Researcher: The target is a MarR family transcriptional regulator from Bacteroidales, possibly just one domain of it: MKFLCALRDLQRAMVLYENSFLNAYGISLNEGMLLCCLSDKQLKATELAESIELTCSNCSKVIKLAEDKGYIARKIGKEDKRQMLFTLTESGKQKIVEIETNTIALPEVLQDYIKCYENKPNLN

The starting design is a 77-residue minibinder: GSSSSSLSNFSIAFLVEIMMKHVKNPKLKEILRKLKELAKAGDPRAPSLYERIVDLLESGKEDDEEKLEELMRAASS

In silico complex, binder last:
């Protein structure tokens, strides 16, 4: 039962963090991750979907939201004119700076989990 | 949904990864994999399916074949 109690605590912490992120920056966490992927590069929609672990259909919704807010722009590929590449606008670059400058702390339970999962000691 | 405590699909995908490290039953792992795909798709079924799986675990019935078949059908439909 300790696992299930911890799972419920993580569940609540995720809701709070996502709400705080949206309230602070006016974009969803998915939008924030999308902009982060485009730092100093141009990517196809399929590459963005893979990078933020969404289906292409779901990622297209996130792309539209960020584009409608003026944070990303489309460009036609040089080699394949049917290929759409995405890049940060100047507003998108400023939004990333805002997020990096005024970071929202992860709730403690999420930080503890990430340390255990991502930085597990080498005990073998 | 209308619930003030509904999980986002991002949160579900994250929590599912944690659950897959914990669960031992192979059929339940497969159900969790399907749930992760629903969450990645933004499928509206994902929050209720997540709660049903957690309820199964809290009830101690993670090896109940009839319950697992019901969940598999829900995840595959």
């Amino acid at each position: 039962m300790k696992f299930l109690c911890a799972l419920r605590d993580l569940q609540r912490a995720m809701v709070l963090y996502e709400n705080s992120f949206l309230n602070a920056y006016g974009i969803s966490l998915n939008e924030g991750m999308l902009l982060c992927c485009l730092s100093d590069k141009q990517l196809k929609a399929t590459e963005l979907a893979e990078s933020i672990e969404l289906t292409c259909s779901n990622c297209s919704k996130v792309i539209k939201l960020a584009e409608d807010k003026g944070y990303i722009a489309r460009k036609i590929g040089k080699e394949d004119k049917r290929q759409m590449l995405f890049t940060l606008t100047e507003s998108g670059k400023q939004k990333i700076v805002e997020i990096e400058t005024n970071t929202i702390a992860l709730p403690e339970v999420l930080q503890d989990y990430i340390k255990c999962y991502e930085n597990k000691p080498n005990l073998n | 949904g209308s619930s003030s405590s509904s999980l986002s699909n991002f949160s579900i995908a994250f929590l599912v990864e944690i659950m897959m490290k914990h669960v031992k039953n192979p059929k339940l792992k497969e159900i969790l994999r399907k749930l992760k795909e629903l969450a990645k798709a933004g499928d509206p079924r994902a929050p209720s399916l997540y709660e049903r799986i957690v309820d199964l675990l809290e009830s101690g019935k993670e090896d109940d074949e009839e319950k697992l078949e019901e969940l598999m059908r829900a995840a595959s439909s």

How does it sit?

Modeller: The binder's first helix lays Phe10, Phe14, Leu15 and Ile18 against a largely hydrophobic target surface that includes Phe3, Leu7, Met14, Met33 and Tyr113. Its second helix meets the target loop from Glu53 to Thr55, and its third faces the target's Leu4, Arg8 and Gln11. All structures and outcomes here are model predictions, untested by experiment.

Researcher: Take a variant with His22→Leu and Glu51→Gln. His22 rests on the target's Phe3, while Glu51 salt-bridges to target Arg8 and hydrogen-bonds to Gln11. Is complex formation favoured or disfavoured?

Modeller: Strongly disfavoured, by prediction, with no reliable pose. Losing an aromatic ring beside Phe3 or a negative charge beside Arg8 could each contribute.

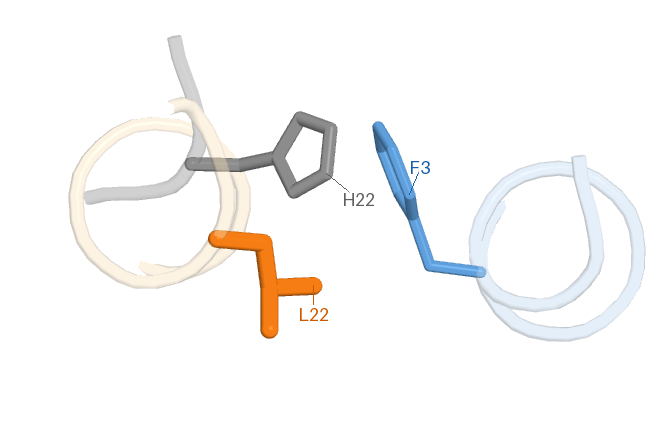
His22→Leu beside target Phe3, with the old side chain gray, the new one orange and target residues blue. Dashes in these pictures mark polar contacts in a single prediction; the text goes by what most predictions agree on, which may be fewer bonds.

Researcher: Phe10→Tyr with Glu58→Thr: good idea or bad? Phe10 touches the target's Met14, Leu29 and Met33; Glu58 touches its Leu4 and pairs with Arg8.

Modeller: Bad idea; predicted binding drops. Tyr10 keeps only Met33, and Thr58 just grazes its two partners. The added hydroxyl may suit that greasy patch poorly, and threonine lacks glutamate's reach and charge.

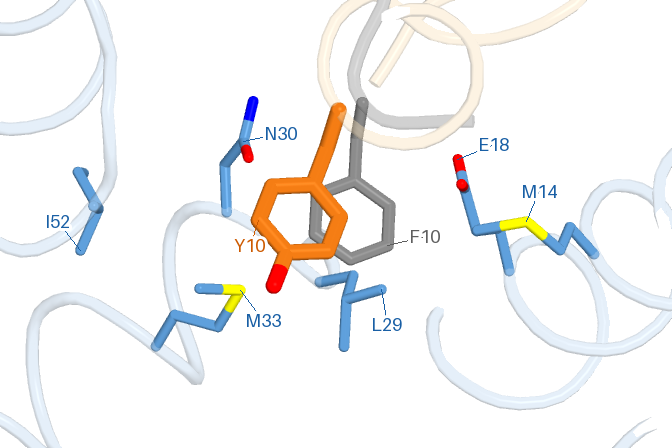
Phe10→Tyr near target Met14, Leu29 and Met33.

Researcher: What is the expected effect of Leu15→Ala with Glu51→Pro? Leu15 lies against the target's Leu7, Leu10 and Gln11, and Glu51 holds its Arg8 and Gln11.

Modeller: Expected to diminish binding. Ala15 reaches only Leu7, and Pro51 has no lasting contact. Binder Ile18 picks up target Leu7, but the binder loses its Ser11 hydrogen bond to Glu18 and its Asp55 salt bridge to Arg8. Thinner packing and a proline-strained helix are both plausible causes.

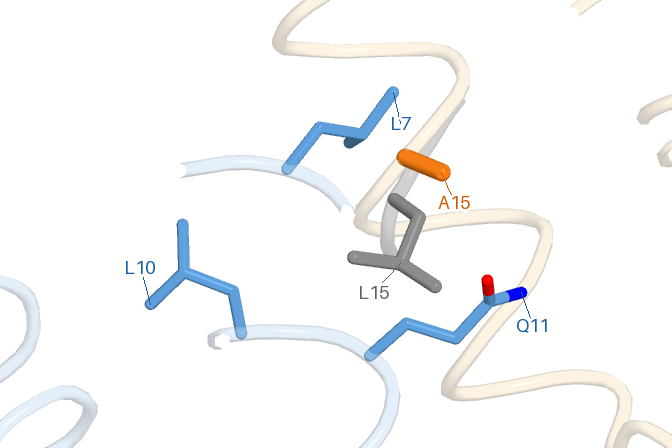
Leu15→Ala with target Leu7, Leu10 and Gln11.

Researcher: Ser8 hydrogen-bonds to the target's Glu18, and Lys21 leans on its Tyr117. Do Ser8→Lys and Lys21→His favour the complex?

Modeller: They are predicted to disfavour it. Lys8 touches Glu18 without forming a salt bridge, and His21 has no steady partner. Opposite charge alone may not make up for a short, well-placed hydroxyl, though either replacement could be responsible.

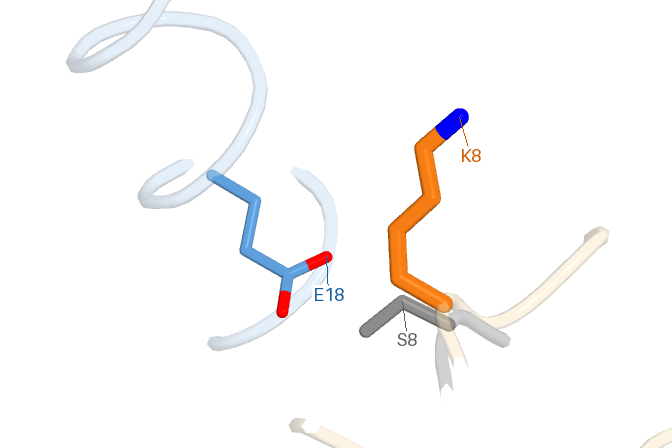
Ser8→Lys beside target Glu18.

Researcher: Are Ser8→Asn and Ser11→Asn a good idea? Both serines hydrogen-bond to target Glu18, and Ser11 also touches target Met14.

Modeller: A bad one: modelled binding falls sharply, and no dependable pose emerges. Asparagine can donate hydrogen bonds too, but its larger amide may not fit the spacing around Glu18.

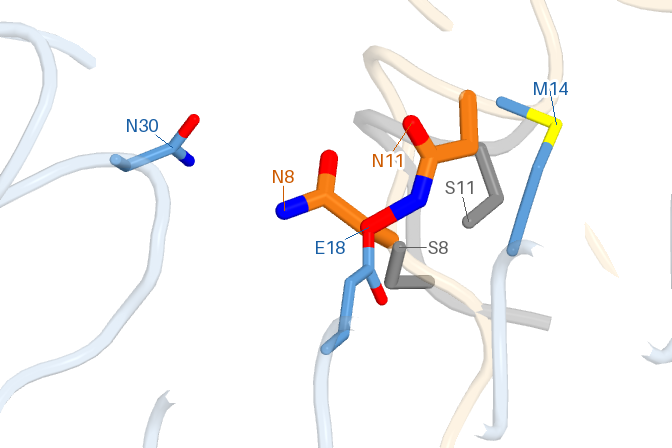
Ser8→Asn and Ser11→Asn near target Met14, Glu18 and Asn30.

Researcher: What should I expect from Leu15→Lys with Leu57→Trp? Leu15 covers the target's Leu7, Leu10 and Gln11, and Leu57 meets its Leu4.

Modeller: Expect much weaker binding, with no trustworthy placement of the binder. Burying a charge among leucines is probably costly, and tryptophan may crowd Leu4.

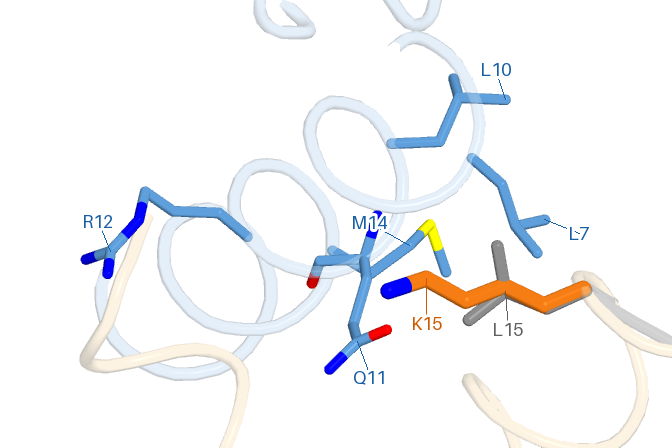
Leu15→Lys, overlaid on the baseline pose, with target Leu7, Leu10, Gln11, Arg12 and Met14.

Researcher: Now Leu15→Glu, in the same leucine patch, with Ala39→Leu. Ala39 only brushes target Asn58. Favoured or disfavoured?

Modeller: Heavily disfavoured in the prediction, again without a reliable pose. Alanine, lysine and glutamate at position 15 all appear in poorer variants, which suggests a need for hydrophobic bulk, although each comes with a second replacement.

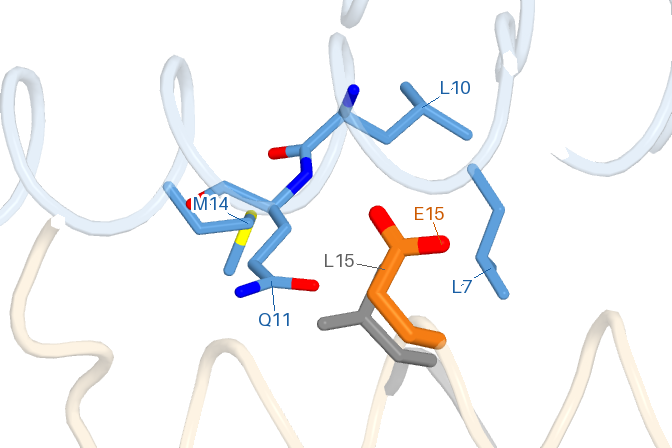
Leu15→Glu, overlaid on the baseline pose, with target Leu7, Leu10, Gln11 and Met14.

Researcher: The binder's Leu7 rests on target Gln11, and Glu37 grazes target Thr55. Good or bad idea to make Leu7→Phe and Glu37→Lys?

Modeller: Bad; computed affinity declines. Phe7 still touches Gln11, so the larger ring gains no partner, and Lys37 has no steady contact. Such small contact changes don't explain the decline well.

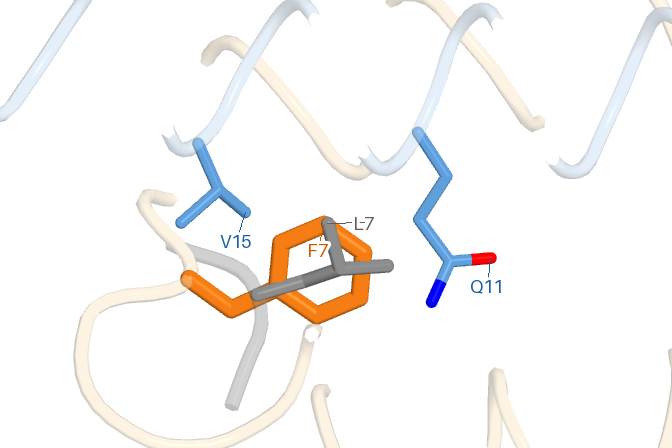
Leu7→Phe near target Gln11 and Val15.

Researcher: What is the expected effect of Leu7→Val with Ile18→Val? The binder's Leu7 touches target Gln11, and Ile18 sits against target Phe3 and Tyr113.

Modeller: Expected to enhance binding, so this becomes the baseline. Val7 keeps Gln11, while Val18 keeps both aromatics and adds target Leu10. Smaller hydrophobic side chains may let the helix seat more snugly, but neither can be credited alone. The gain comes despite losing the salt bridge from binder Asp55 to Arg8.

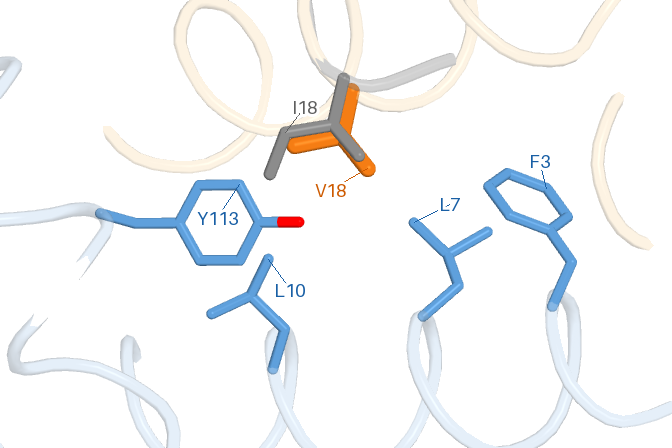
Ile18→Val among target Phe3, Leu7, Leu10 and Tyr113.

Researcher: With both valines in place, do Phe10→Gln and Lys40→Leu favour the complex? Phe10 covers the target's Met14, Leu29 and Met33. Lys40 lies along its Glu53 and Leu54, with backbone hydrogen bonds involving Thr55 and Asn58.

Modeller: The prediction strongly disfavours it. Gln10 touches Leu29 and Asn30 but leaves both methionines. Leu40 retains the backbone bonds yet loses Glu53 and Leu54. Position 10 seems to prefer a nonpolar ring, and lysine's length and charge probably suit that acidic loop.

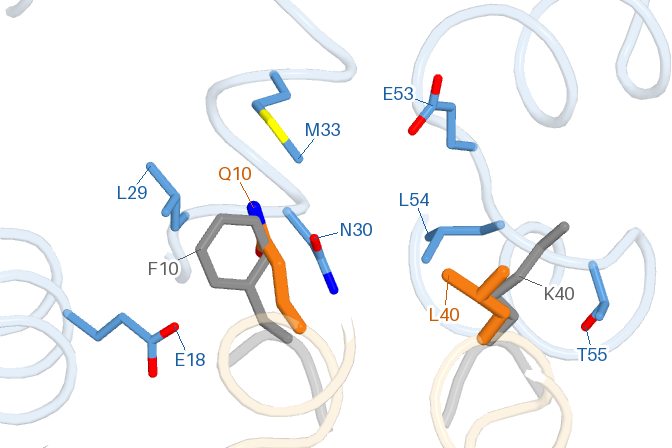
Phe10→Gln and Lys40→Leu near target Leu29, Asn30, Met33, Glu53, Leu54 and Thr55.

Researcher: Ala39→Trp with Glu58→Ile: good idea? Ala39 skims target Asn58, while binder Glu58 touches Leu4 and salt-bridges to Arg8.

Modeller: Bad idea; predicted binding drops steeply, leaving no credible pose. Isoleucine, like threonine, cannot pair with Arg8. Tryptophan, like leucine, may be too large for position 39.

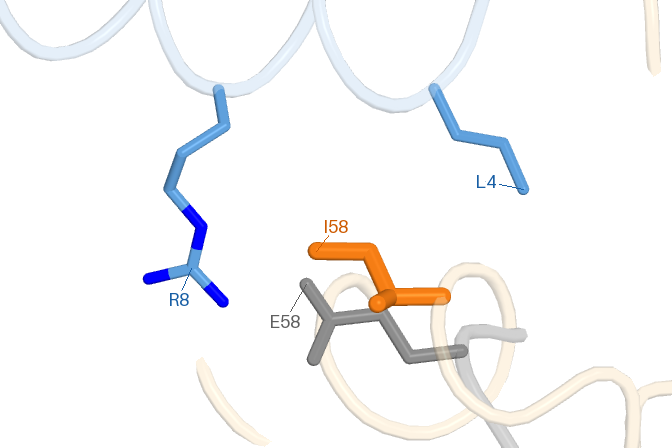
Glu58→Ile beside target Leu4 and Arg8.

Researcher: What do you expect of Phe14→Trp with Ala41→Leu? In this baseline Phe14 contacts the target's Leu10, Met14, Tyr113 and Tyr117, and Ala41 lightly touches its Thr55 and Asn58.

Modeller: They are expected to diminish binding greatly. Trp14 keeps only Met14 and Tyr113, while Leu41 presses on Thr55. The bigger ring may fit its hollow badly, and extra bulk at position 41 may displace the target loop.

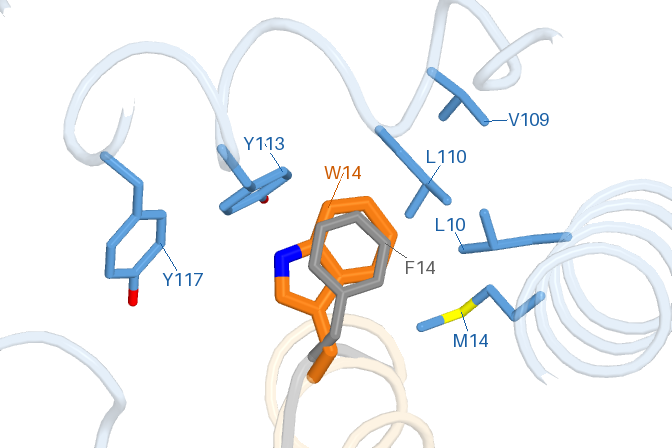
Phe14→Trp among target Leu10, Met14, Val109, Leu110, Tyr113 and Tyr117.

Researcher: Are Ser11→Pro and Lys40→Gly favoured? Ser11 touches target Met14 and bonds to Glu18; Lys40 holds the target loop through both side chain and backbone.

Modeller: Strongly disfavoured, as modelled, with no convincing pose. Proline removes the hydroxyl and may distort the first helix. Glycine removes the side chain lying along Glu53 and Leu54 and may loosen the backbone there.

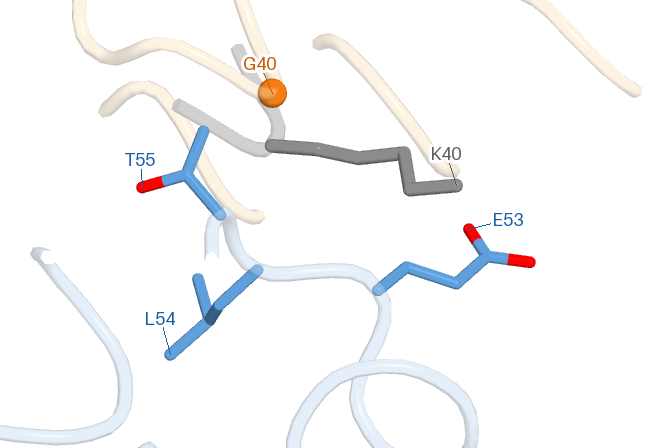
Lys40→Gly beside target Glu53, Leu54 and Thr55.

Researcher: Ser4→Pro with Lys21→Gly: good or bad? Neither old residue has a steady target contact in this baseline.

Modeller: Neither, really. Predicted binding holds about steady, and the baseline stays. The new residues make no lasting contacts either, though binder Val18 picks up target Leu7. Both positions appear to contribute little here.

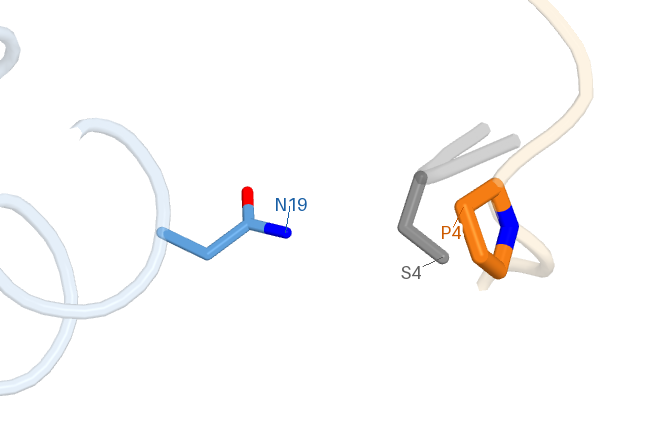
Ser4→Pro with target Asn19.

Researcher: What effect is expected from His22→Trp with Ala41→Glu? His22 meets target Phe3, and Ala41 sits at the edge of target Thr55 and Asn58.

Modeller: Binding is expected to weaken. Trp22 still meets Phe3, Glu41 lies against Thr55, and binder Asp55 regains its salt bridge to Arg8. The contacts don't account for the loss, although both larger residues at position 41 occur in poorer variants.

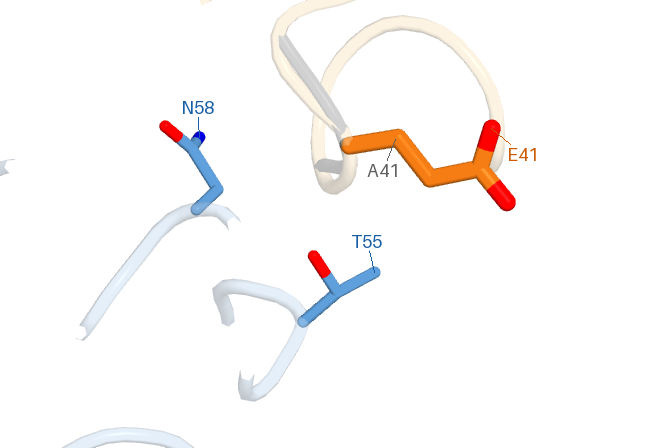
Ala41→Glu near target Thr55 and Asn58.

Researcher: Do Ser11→Leu and Phe14→Leu favour complex formation? Ser11 bonds to target Glu18, and both old residues touch target Met14, with Phe14 also reaching Leu10, Tyr113 and Tyr117.

Modeller: They strongly disfavour it in the model, which finds no reliable pose. Leu11 cannot offer Glu18 a side-chain hydrogen bond, and Leu14 may underfill the space the flat ring occupies.

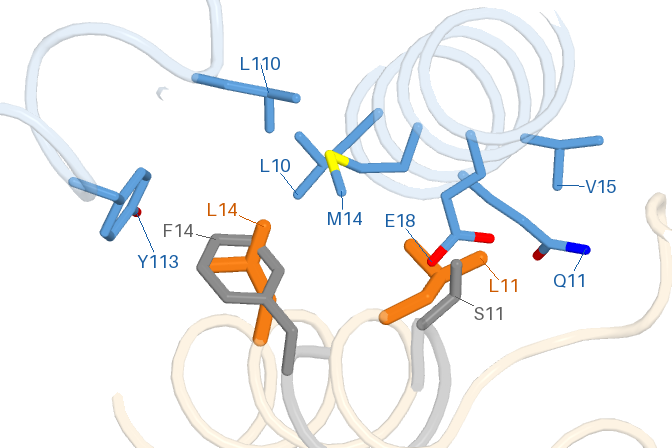
Ser11→Leu and Phe14→Leu near target Leu10, Met14, Glu18, Leu110 and Tyr113.

Researcher: Ser2→Pro with Ala13→Arg, where neither old residue steadily touches the target: good idea or bad?

Modeller: Good idea; predicted affinity rises, and this becomes the baseline. Arg13 hydrogen-bonds to the target's Asn30 and the backbone of Ile52, and lies against Leu54. Pro2 makes no lasting contact, and Val18 loses target Leu10. Arginine's reach and hydrogen-bond donors are the likelier explanation, though no variant separates the two replacements.

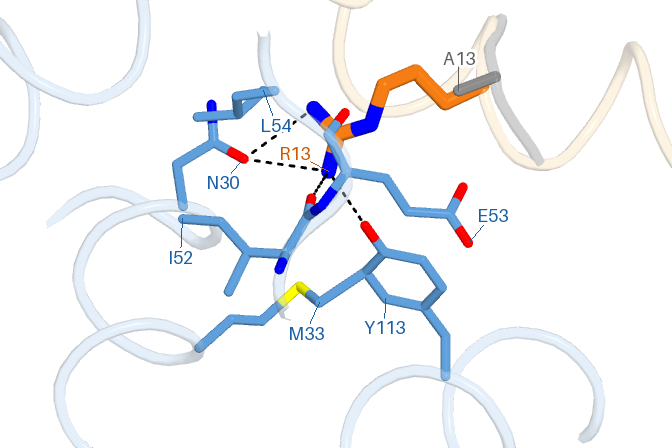
Ala13→Arg near target Asn30, Met33, Ile52, Glu53 and Leu54.

Researcher: Which design is best overall?

Modeller: That one, carrying Ser2→Pro, Leu7→Val, Ala13→Arg and Ile18→Val. It is predicted to bind far better than the start, with a confidently modelled interface that also includes a salt bridge from binder Lys36 to target Glu53.

Its sequence is: GPSSSSVSNFSIRFLVEVMMKHVKNPKLKEILRKLKELAKAGDPRAPSLYERIVDLLESGKEDDEEKLEELMRAASS

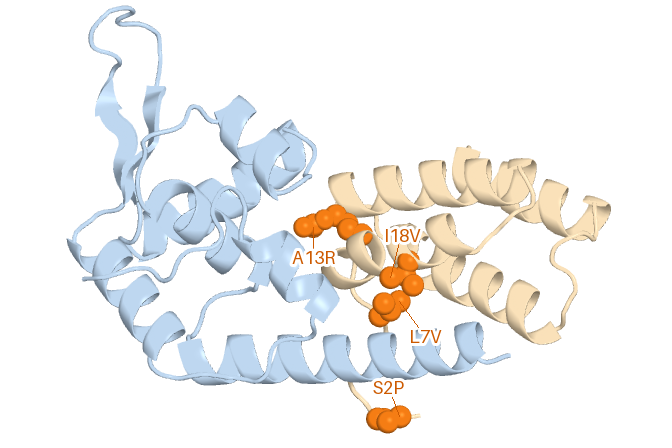
The whole final complex, with the target pale blue, the binder pale orange and side chains that differ from the start as orange spheres.

Researcher: So what does this target want from a binder?

Modeller: Because the replacements come in pairs, preferences at single positions are inferences. The predictions favour a closely fitted hydrophobic face: binder Phe10 against target Leu29 and Met33, Phe14 against Met14, Leu110 and Tyr113, and Leu15 against Leu10, Gln11 and Met14. Compact valines suit positions 7 and 18, with His22 kept beside target Phe3.

Around that face they favour well-placed polar groups: serines at 8 and 11 for target Glu18, arginine at 13 for Asn30 and the Ile52 backbone, lysine at 40 along the Glu53 loop, and glutamates at 51 and 58 for Gln11 and Arg8 respectively.

They argue against charge or lost bulk at 15, polar groups at 10, resizing Phe14, replacing those serines or glutamates, enlarging the alanines at 39 and 41, and putting proline at helical contact positions.